Designing a nanobody against a (2Fe-2S)-binding protein

The target, a (2Fe-2S)-binding protein from Pseudomonadota: MPDIRFIHPDGREDGFEAPDGVSLMQAATGFGVDGIIAECGGSAICATCHVYVEPRWVDRLPPPDDNEQALLDNTAAERRPTSRLSCQIRLGPELQGLTVHVPERQT

The starting binder, a nanobody: EVQLVESGGGLVQPGRSLTLSCAASGFDFRTSVMGWYRQAPGKQRELVAAILDEMLRYADSVKGRFTISRDNAKNSIYLQMNSLRPEDTALYYCAAKEFGAKEYPYWGQGTQVTVSS

This is the structural model for those sequences.
């Protein structure tokens, strides 16, 4: 079960252990992590599950598809090169220790 | 009516182990977030561990020493506390909330754990 960590703008950290195949968004929303809204429930039609992936992890993720790219252009917070939608990140052993930063806002 | 009943607290020496239990009733146990919180005298209540389905959450100060687990047949959660330290001394509470909720509306009465030589 990979360990994952969310770092909030105020410095608070939320850490979880989740099974392989669970999305990063599912872990965050299940426990009620602040700042992950996921209005569409992970259906890839909204941009309210935006996170900034720590750079050391970026190349370990599959690149965003065209739909995710379009949604990332419409996030409430600034899109960065490290931006991903957390519903599109599936956890697995290769992501042990995955760390992401929660944006200041999602709307 | 939601009920959460903790047990298993006591006085133990540093380095020893304890297992806490919490029996739950009055809600859909399998779909709830269950957690252990603790409060030492004069301090704020803090998260120790939480469990939702197979997903786990631990405070950094207890990670590697404490293990939360769940038994759906008994509607119970457990906290195995190993390598106990004096700073683990606190009143330990069982808490429950609905999936996705930010706050825990349901709390037990607490069970005291005292780690002292």
């Amino acid at each position: 079960m990979p360990d994952i960590r969310f770092i909030h703008p105020d410095g608070r950290e939320d850490g979880f252990e989740a099974p392989d195949g669970v999305s990063l968004m599912q872990a965050a929303t299940g426990f009620g992590v602040d700042g992950i809204i996921a209005e569409c429930g992970g259906s890839a039609i909204c941009a309210t599950c935006h996170v900034y992936v720590e750079p050391r992890w970026v190349d370990r993720l599959p690149p965003p598809d065209d739909n995710e790219q379009a949604l990332l252009d419409n996030t409430a917070a600034e899109r960065r090169p490290t931006s991903r939608l957390s519903c599109q990140i599936r956890l697995g052993p290769e992501l042990q220790g995955l760390t992401v930063h929660v944006p200041e806002r999602q709307t | 009516e939601v009920q959460l009943v903790e047990s298993g607290g006591g006085l133990v020496q540093p380095g020893r182990s304890l297992t806490l239990s919490c029996a739950a009733s009055g809600f859909d146990f399998r779909t709830s977030v269950m957690g252990w919180y603790r409060q030492a005298p004069g301090k704020q209540r803090e998260l120790v561990a939480a469990i939702l389905d197979e997903m786990l959450r631990y405070a950094d100060s207890v990670k590697g020493r404490f293990t939360i687990s769940r038994d759906n047949a008994k509607n119970s959660i457990y906290l195995q506390m190993n390598s106990l330290r004096p700073e683990d001394t606190a009143l330990y509470y069982c808490a429950a909330k609905e999936f996705g909720a930010k706050e825990y509306p349901y709390w037990g009465q607490g069970t005291q754990v005292t780690v002292s030589s």

Residues are numbered sequentially along each chain, without an antibody numbering scheme. The site on the target includes a helix carrying A27, G30 and F31, a strand running from D14 to E17, and nearby residues such as D3, R5, A18, P19 and D34.

The binder's CDR2 loop lies against both helix and strand, while its CDR3 loop reaches target G30, F31 and D34. From the binder's framework, D60 and K63 form salt bridges with target R5 and D3, respectively.

All structures and outcomes here are computed, and none has been confirmed by experiment. Every replacement is in the binder, and each mutant is built on, and compared with, the best design so far.

Would one anticipate weaker binding from the mutant with A to Y at position 50?

Prediction: Yes, far weaker binding is expected. Binder A50, in CDR2, only grazes target F31, and with tyrosine there the binder cannot be placed reliably. A large ring may need more room than the position offers.

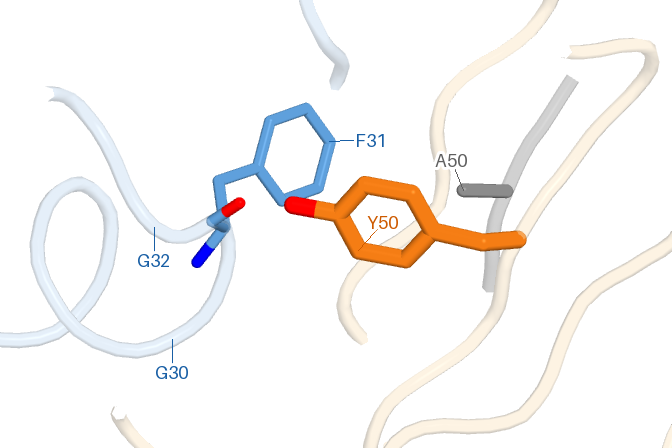
A to Y at position 50, with the old side chain in gray, the new one in orange and target G30, F31 and G32 in blue. Here and below, any dashes link polar atoms that lie close in one sampled model; only those that persist from model to model count as bonds in the text.

Do L to R at position 52, R to L at position 57 and K to T at position 102 together enhance predicted binding?

Prediction: No, they greatly reduce it. In CDR2, L52 rests against target G30 and F31, while R57 lies on target F16 and F31 and pairs with D14. K102, in CDR3, forms a salt bridge with target D34. The mutant yields no trustworthy complex. Putting a charge against F31 could be costly, but no single replacement can be blamed.

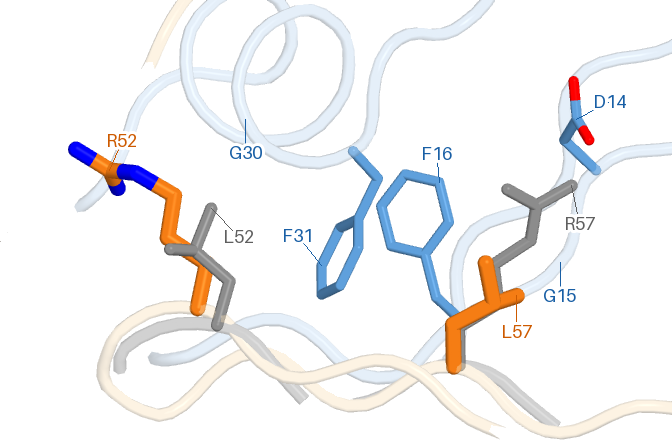
L to R at position 52 and R to L at position 57, with target D14, F16, G30 and F31.

Before it goes on an order sheet, is W in place of A at position 50 expected to hurt binding?

Prediction: Yes, modelled binding suffers badly. Alanine's light touch on target F31 gives way to a complex too uncertain to interpret. As with tyrosine, crowding is a likely cause.

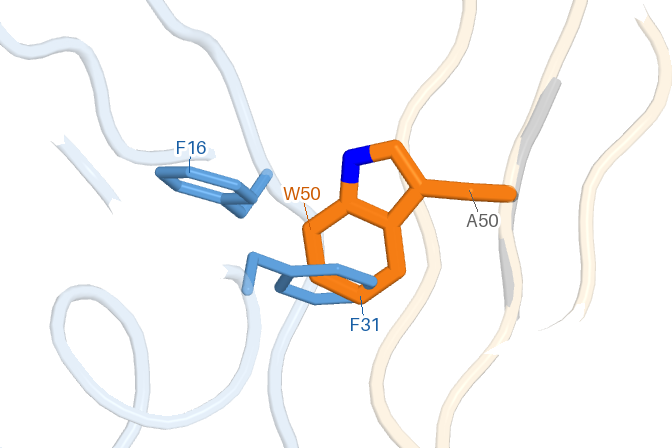
A to W at position 50, overlaid on the earlier design's pose, with target F16 and F31.

With M to W at position 55, is the binder predicted to hold onto the target as well as before?

Prediction: No, it holds on far less well. Binder M55, in CDR2, nestles among target A18, A27 and F31. The mutant has no dependable placement, perhaps because a rigid indole cannot fit where flexible methionine does.

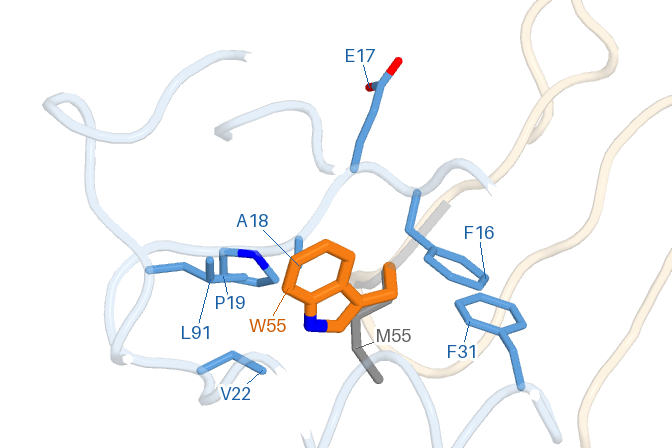
M to W at position 55, overlaid on the earlier design's pose, with target A18, P19, V22 and F31.

Weaker or stronger, as modelled: the binder with A to G at position 50?

Prediction: Neither. Glycine brushes target F31 much as alanine does, suggesting that the methyl group adds little. Elsewhere, binder K63 no longer sits close to the like-charged target R5, with no evident benefit. The starting binder remains the best design so far.

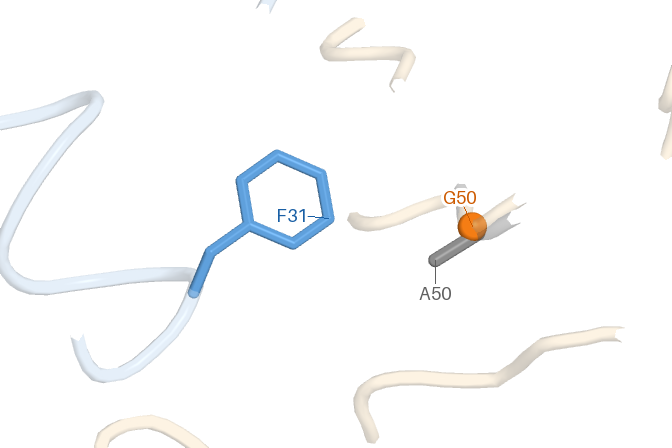
A to G at position 50, beside target F31.

Would one anticipate weaker binding with L to R at position 56, R to K at position 57 and K to T at position 102?

Prediction: Yes, weaker binding is anticipated. Binder L56, in CDR2, leans on target M1 and E17 and shares a backbone hydrogen bond with E17. Binder R57 and K102 pair with target D14 and D34. The mutant's placement is too uncertain to show which contacts survive.

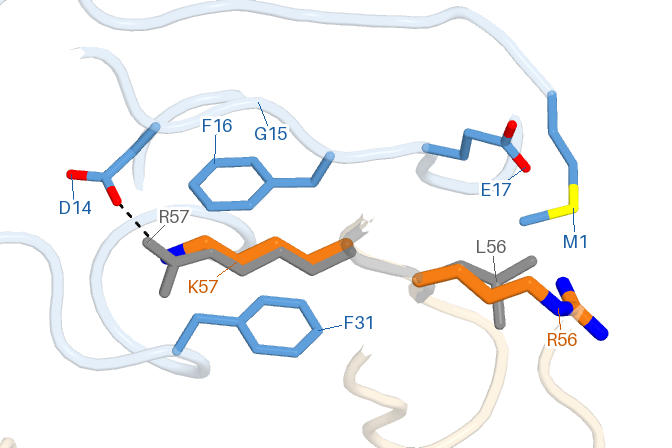
L to R at position 56 and R to K at position 57, with target M1, D14, F16, E17 and F31.

Does Y to R at position 58 enhance predicted binding?

Prediction: Yes, it does. Binder Y58, in CDR2, lies against target E17 without balancing its negative charge. Arginine forms a salt bridge with that glutamate, which plausibly accounts for the gain. This mutant becomes the best design so far, and R58 is carried forward.

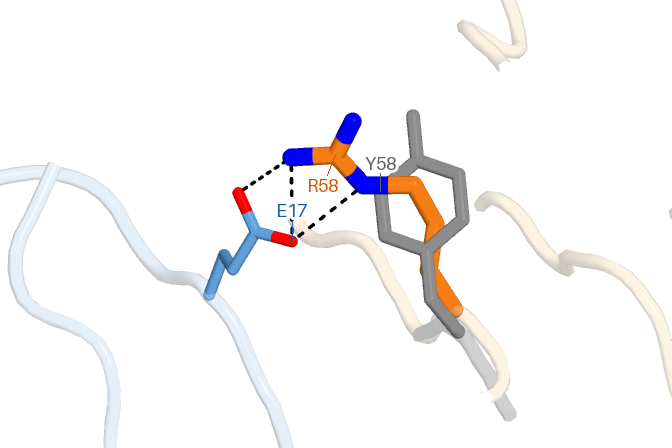
Y to R at position 58, beside target E17.

Are F to Y at position 99, G to I at position 100 and A to V at position 101 together expected to hurt binding?

Prediction: Yes, severely. In CDR3, F99 rests on target G30, G100 makes a backbone hydrogen bond with that same residue, and A101 skims target F31 and G32. No reliable complex emerges for the mutant. Branched side chains may obstruct this close approach of the backbones, though the three effects cannot be separated.

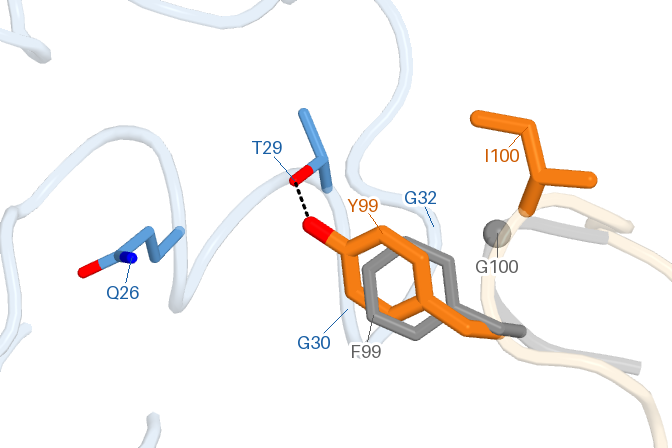
F to Y at position 99 and G to I at position 100, with target Q26, T29, G30 and G32.

With L to M at position 52, is the binder expected to hold on as well as before?

Prediction: No, it holds on less well. Methionine touches target G30 and F31 just as leucine does, but the salt bridge between binder D60 and target R5 disappears. Leucine's branched shape may seat the binder better, although the local contacts do not show why.

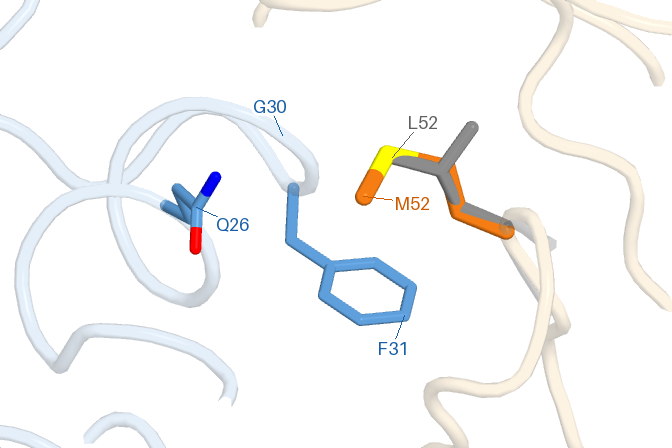
L to M at position 52, with target Q26, G30 and F31.

Weaker or stronger, as computed: the binder with L to Y at position 56, G to S at position 100 and A to V at position 101?

Prediction: Much weaker. Binder L56 and G100 make backbone hydrogen bonds with target E17 and G30, and A101 lightly touches target F31 and G32. The mutant cannot be positioned with confidence. Both mutants that alter G100 and A101 fare very poorly, hinting that this stretch needs small residues, but neither isolates the cause.

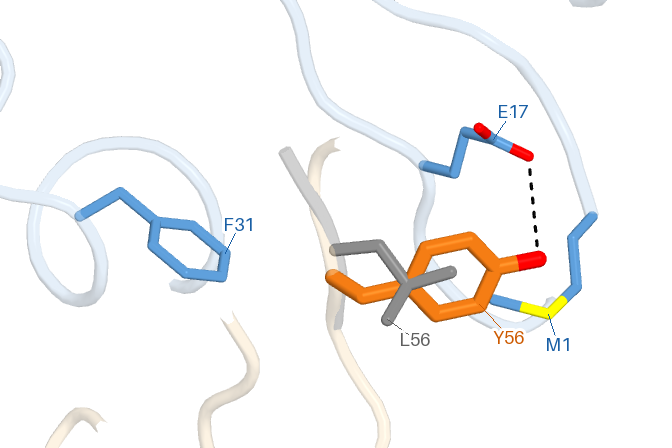
L to Y at position 56, with target M1, E17 and F31.

Would one anticipate that the mutant with K to N at position 102 binds less well?

Prediction: Yes, weaker binding is expected. Binder K102 forms a salt bridge with target D34, whereas the shorter, neutral asparagine only grazes target G32. Losing touch with D34 is the likely cost.

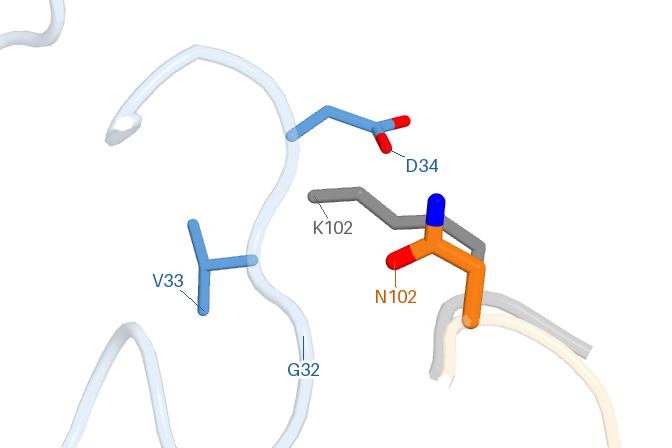
K to N at position 102, with target G32, V33 and D34.

Does R to D at position 57 enhance modelled binding?

Prediction: No, it reduces it. Aspartate still lies against target F16 and F31, but the salt bridge with target D14 is gone. The replacement also brings a negative charge near D14, so repulsion is one possible cause.

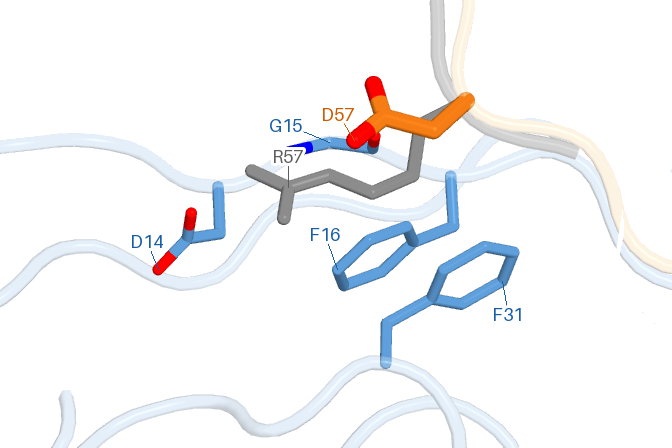
R to D at position 57, with target D14, F16 and F31.

With R58 now in the binder, are L to R at position 56, R to K at position 57 and K to T at position 102 expected to hurt binding?

Prediction: Yes, computed binding suffers, and this time the contacts can be read. Binder R56 keeps the backbone hydrogen bond with target E17 but loses leucine's packing against M1 and E17. Binder K57 preserves the contacts with target D14, F16 and F31, while T102 merely brushes target G32 and D34, without a salt bridge. The losses point toward positions 56 and 102, though this mutant cannot divide the blame.

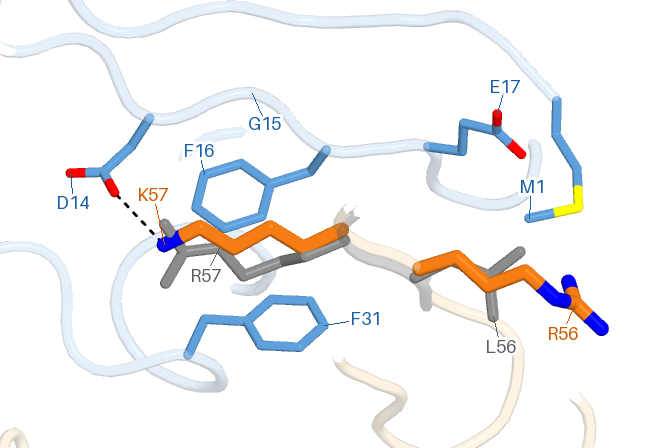
L to R at position 56 and R to K at position 57, with target M1, D14, F16, E17 and F31.

With M to L at position 55, is the binder predicted to keep as good a hold on the target?

Prediction: No, its hold weakens. Leucine retains the contacts with target A18, A27 and F31 and adds P19, and binder K63 is no longer close to target R5. These changes do not explain the decline. Methionine's unbranched chain may simply fit better.

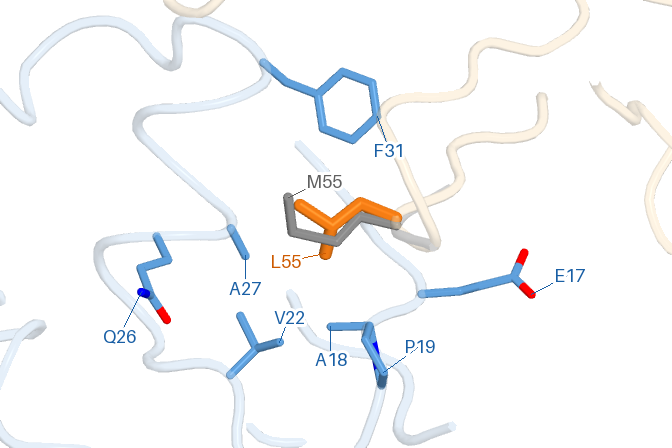
M to L at position 55, with target A18, P19, A27 and F31.

Weaker or stronger, as modelled: the binder with L to F at position 52?

Prediction: Far weaker. Leucine sits against target G30 and F31, whereas phenylalanine leaves the binder without a convincing placement. Since methionine also falls short, this position seems to depend on size and shape as well as hydrophobicity.

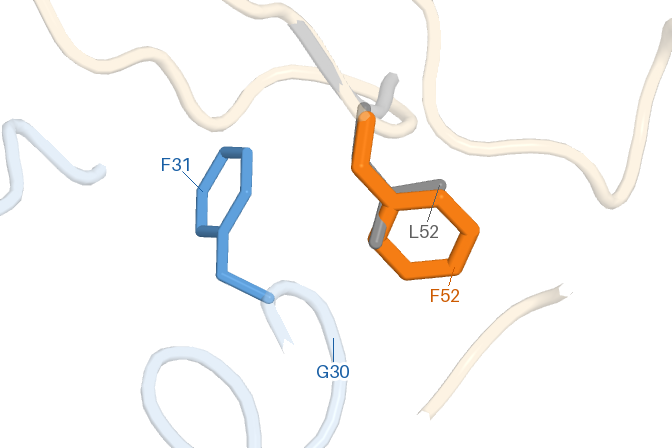
L to F at position 52, beside target G30 and F31.

Would one anticipate weaker binding with L to Y at position 56, R to G at position 57 and K to L at position 102?

Prediction: Yes, much weaker binding is anticipated. The original residues contact target M1, D14, F16, E17, F31 and D34, and the mutant's arrangement is uncertain. Glycine has no side chain to lay against the two phenylalanines, and leucine cannot pair with D34, but each replacement's share is unknown.

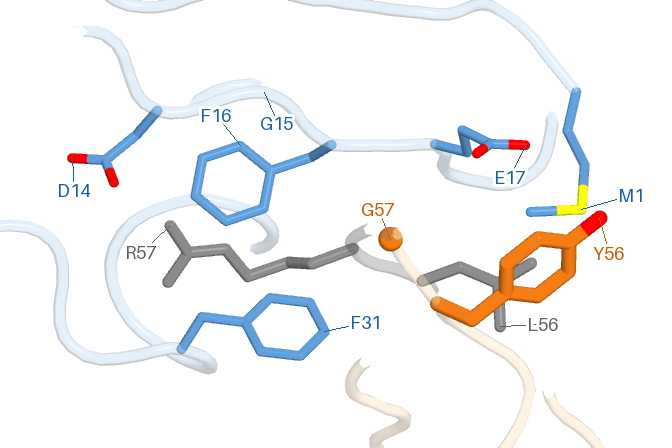
L to Y at position 56 and R to G at position 57, overlaid on the earlier design's pose, with target M1, D14, F16, E17 and F31.

Does R to Q at position 57 enhance predicted binding?

Prediction: Yes, it does. Glutamine stays against target F16 and F31 while giving up the salt bridge with target D14. That bridge is therefore dispensable, and aspartate's poor showing more likely reflects its negative charge or shorter reach. The contacts alone do not explain why glutamine beats arginine. Q57 joins R58 in the best design so far.

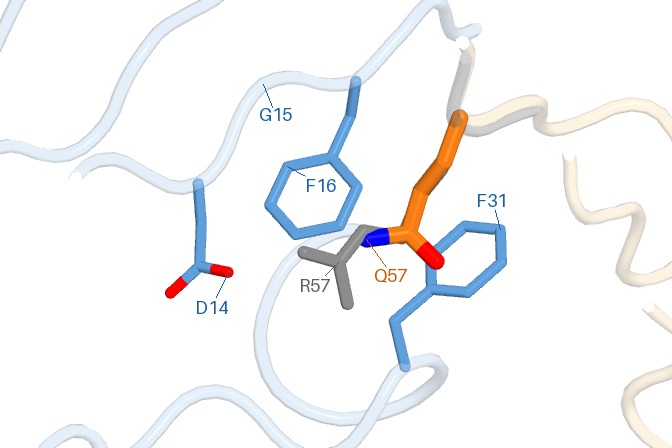
R to Q at position 57, with target D14, F16 and F31.

Are R to P at position 58, F to R at position 99 and K to Q at position 102 together expected to hurt binding?

Prediction: No, they are expected to help. Binder P58 rests against target E17 in place of arginine's salt bridge, and R99 lies on target G30 as phenylalanine does. Binder Q102 keeps lysine's packing against target D34 without the charge pairing. These contacts offer no clear reason for the gain, and no single replacement can take the credit. All three are carried forward.

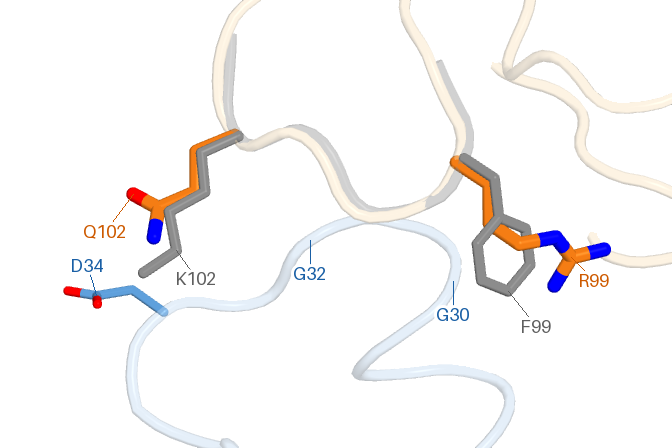
F to R at position 99 and K to Q at position 102, with target G30, G32 and D34.

This mutant is the best design overall: EVQLVESGGGLVQPGRSLTLSCAASGFDFRTSVMGWYRQAPGKQRELVAAILDEMLQPADSVKGRFTISRDNAKNSIYLQMNSLRPEDTALYYCAAKERGAQEYPYWGQGTQVTVSS

It differs from the start by Q57, P58, R99 and Q102 and is predicted to bind far better, with moderate confidence in the modelled interface.

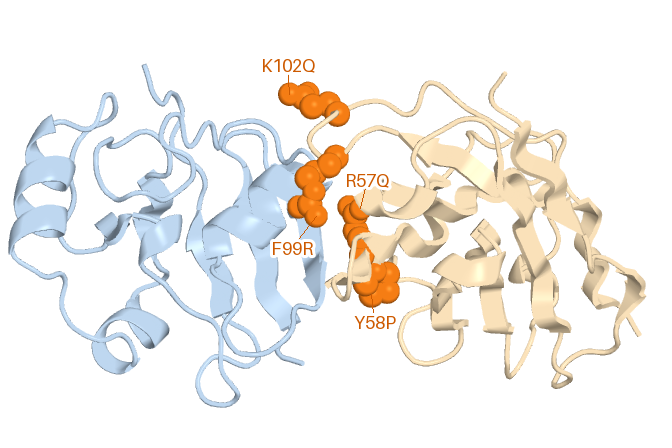
The whole final complex, with the target in pale blue, the binder in pale orange and the side chains that differ from the start as orange spheres.

The predictions favor a binder that fits closely around target F31, using binder V33, L52, M55 and Q57. Among the residues tried, leucine suits position 52, methionine suits 55, and neutral glutamine suits 57. Position 50 does best when small, as alanine or glycine. Hydrogen bonds from binder L56, K97 and G100 to the target backbone border this patch, and the framework's D60 and K63 keep their salt bridges with target R5 and D3. Retaining binder L56, G100 and A101 looks prudent, though that evidence comes only from combined replacements.

Toward the edges, the predictions allow more variety. Facing target E17, binder position 58 does better with arginine than tyrosine, and accepts proline alongside R99 and Q102. Position 102 appears to need a polar side chain long enough to reach target D34, such as lysine or glutamine. The predictions argue against aromatic rings at binder positions 50, 52 and 55, aspartate at 57, added bulk across 100 and 101, and a short side chain at 102.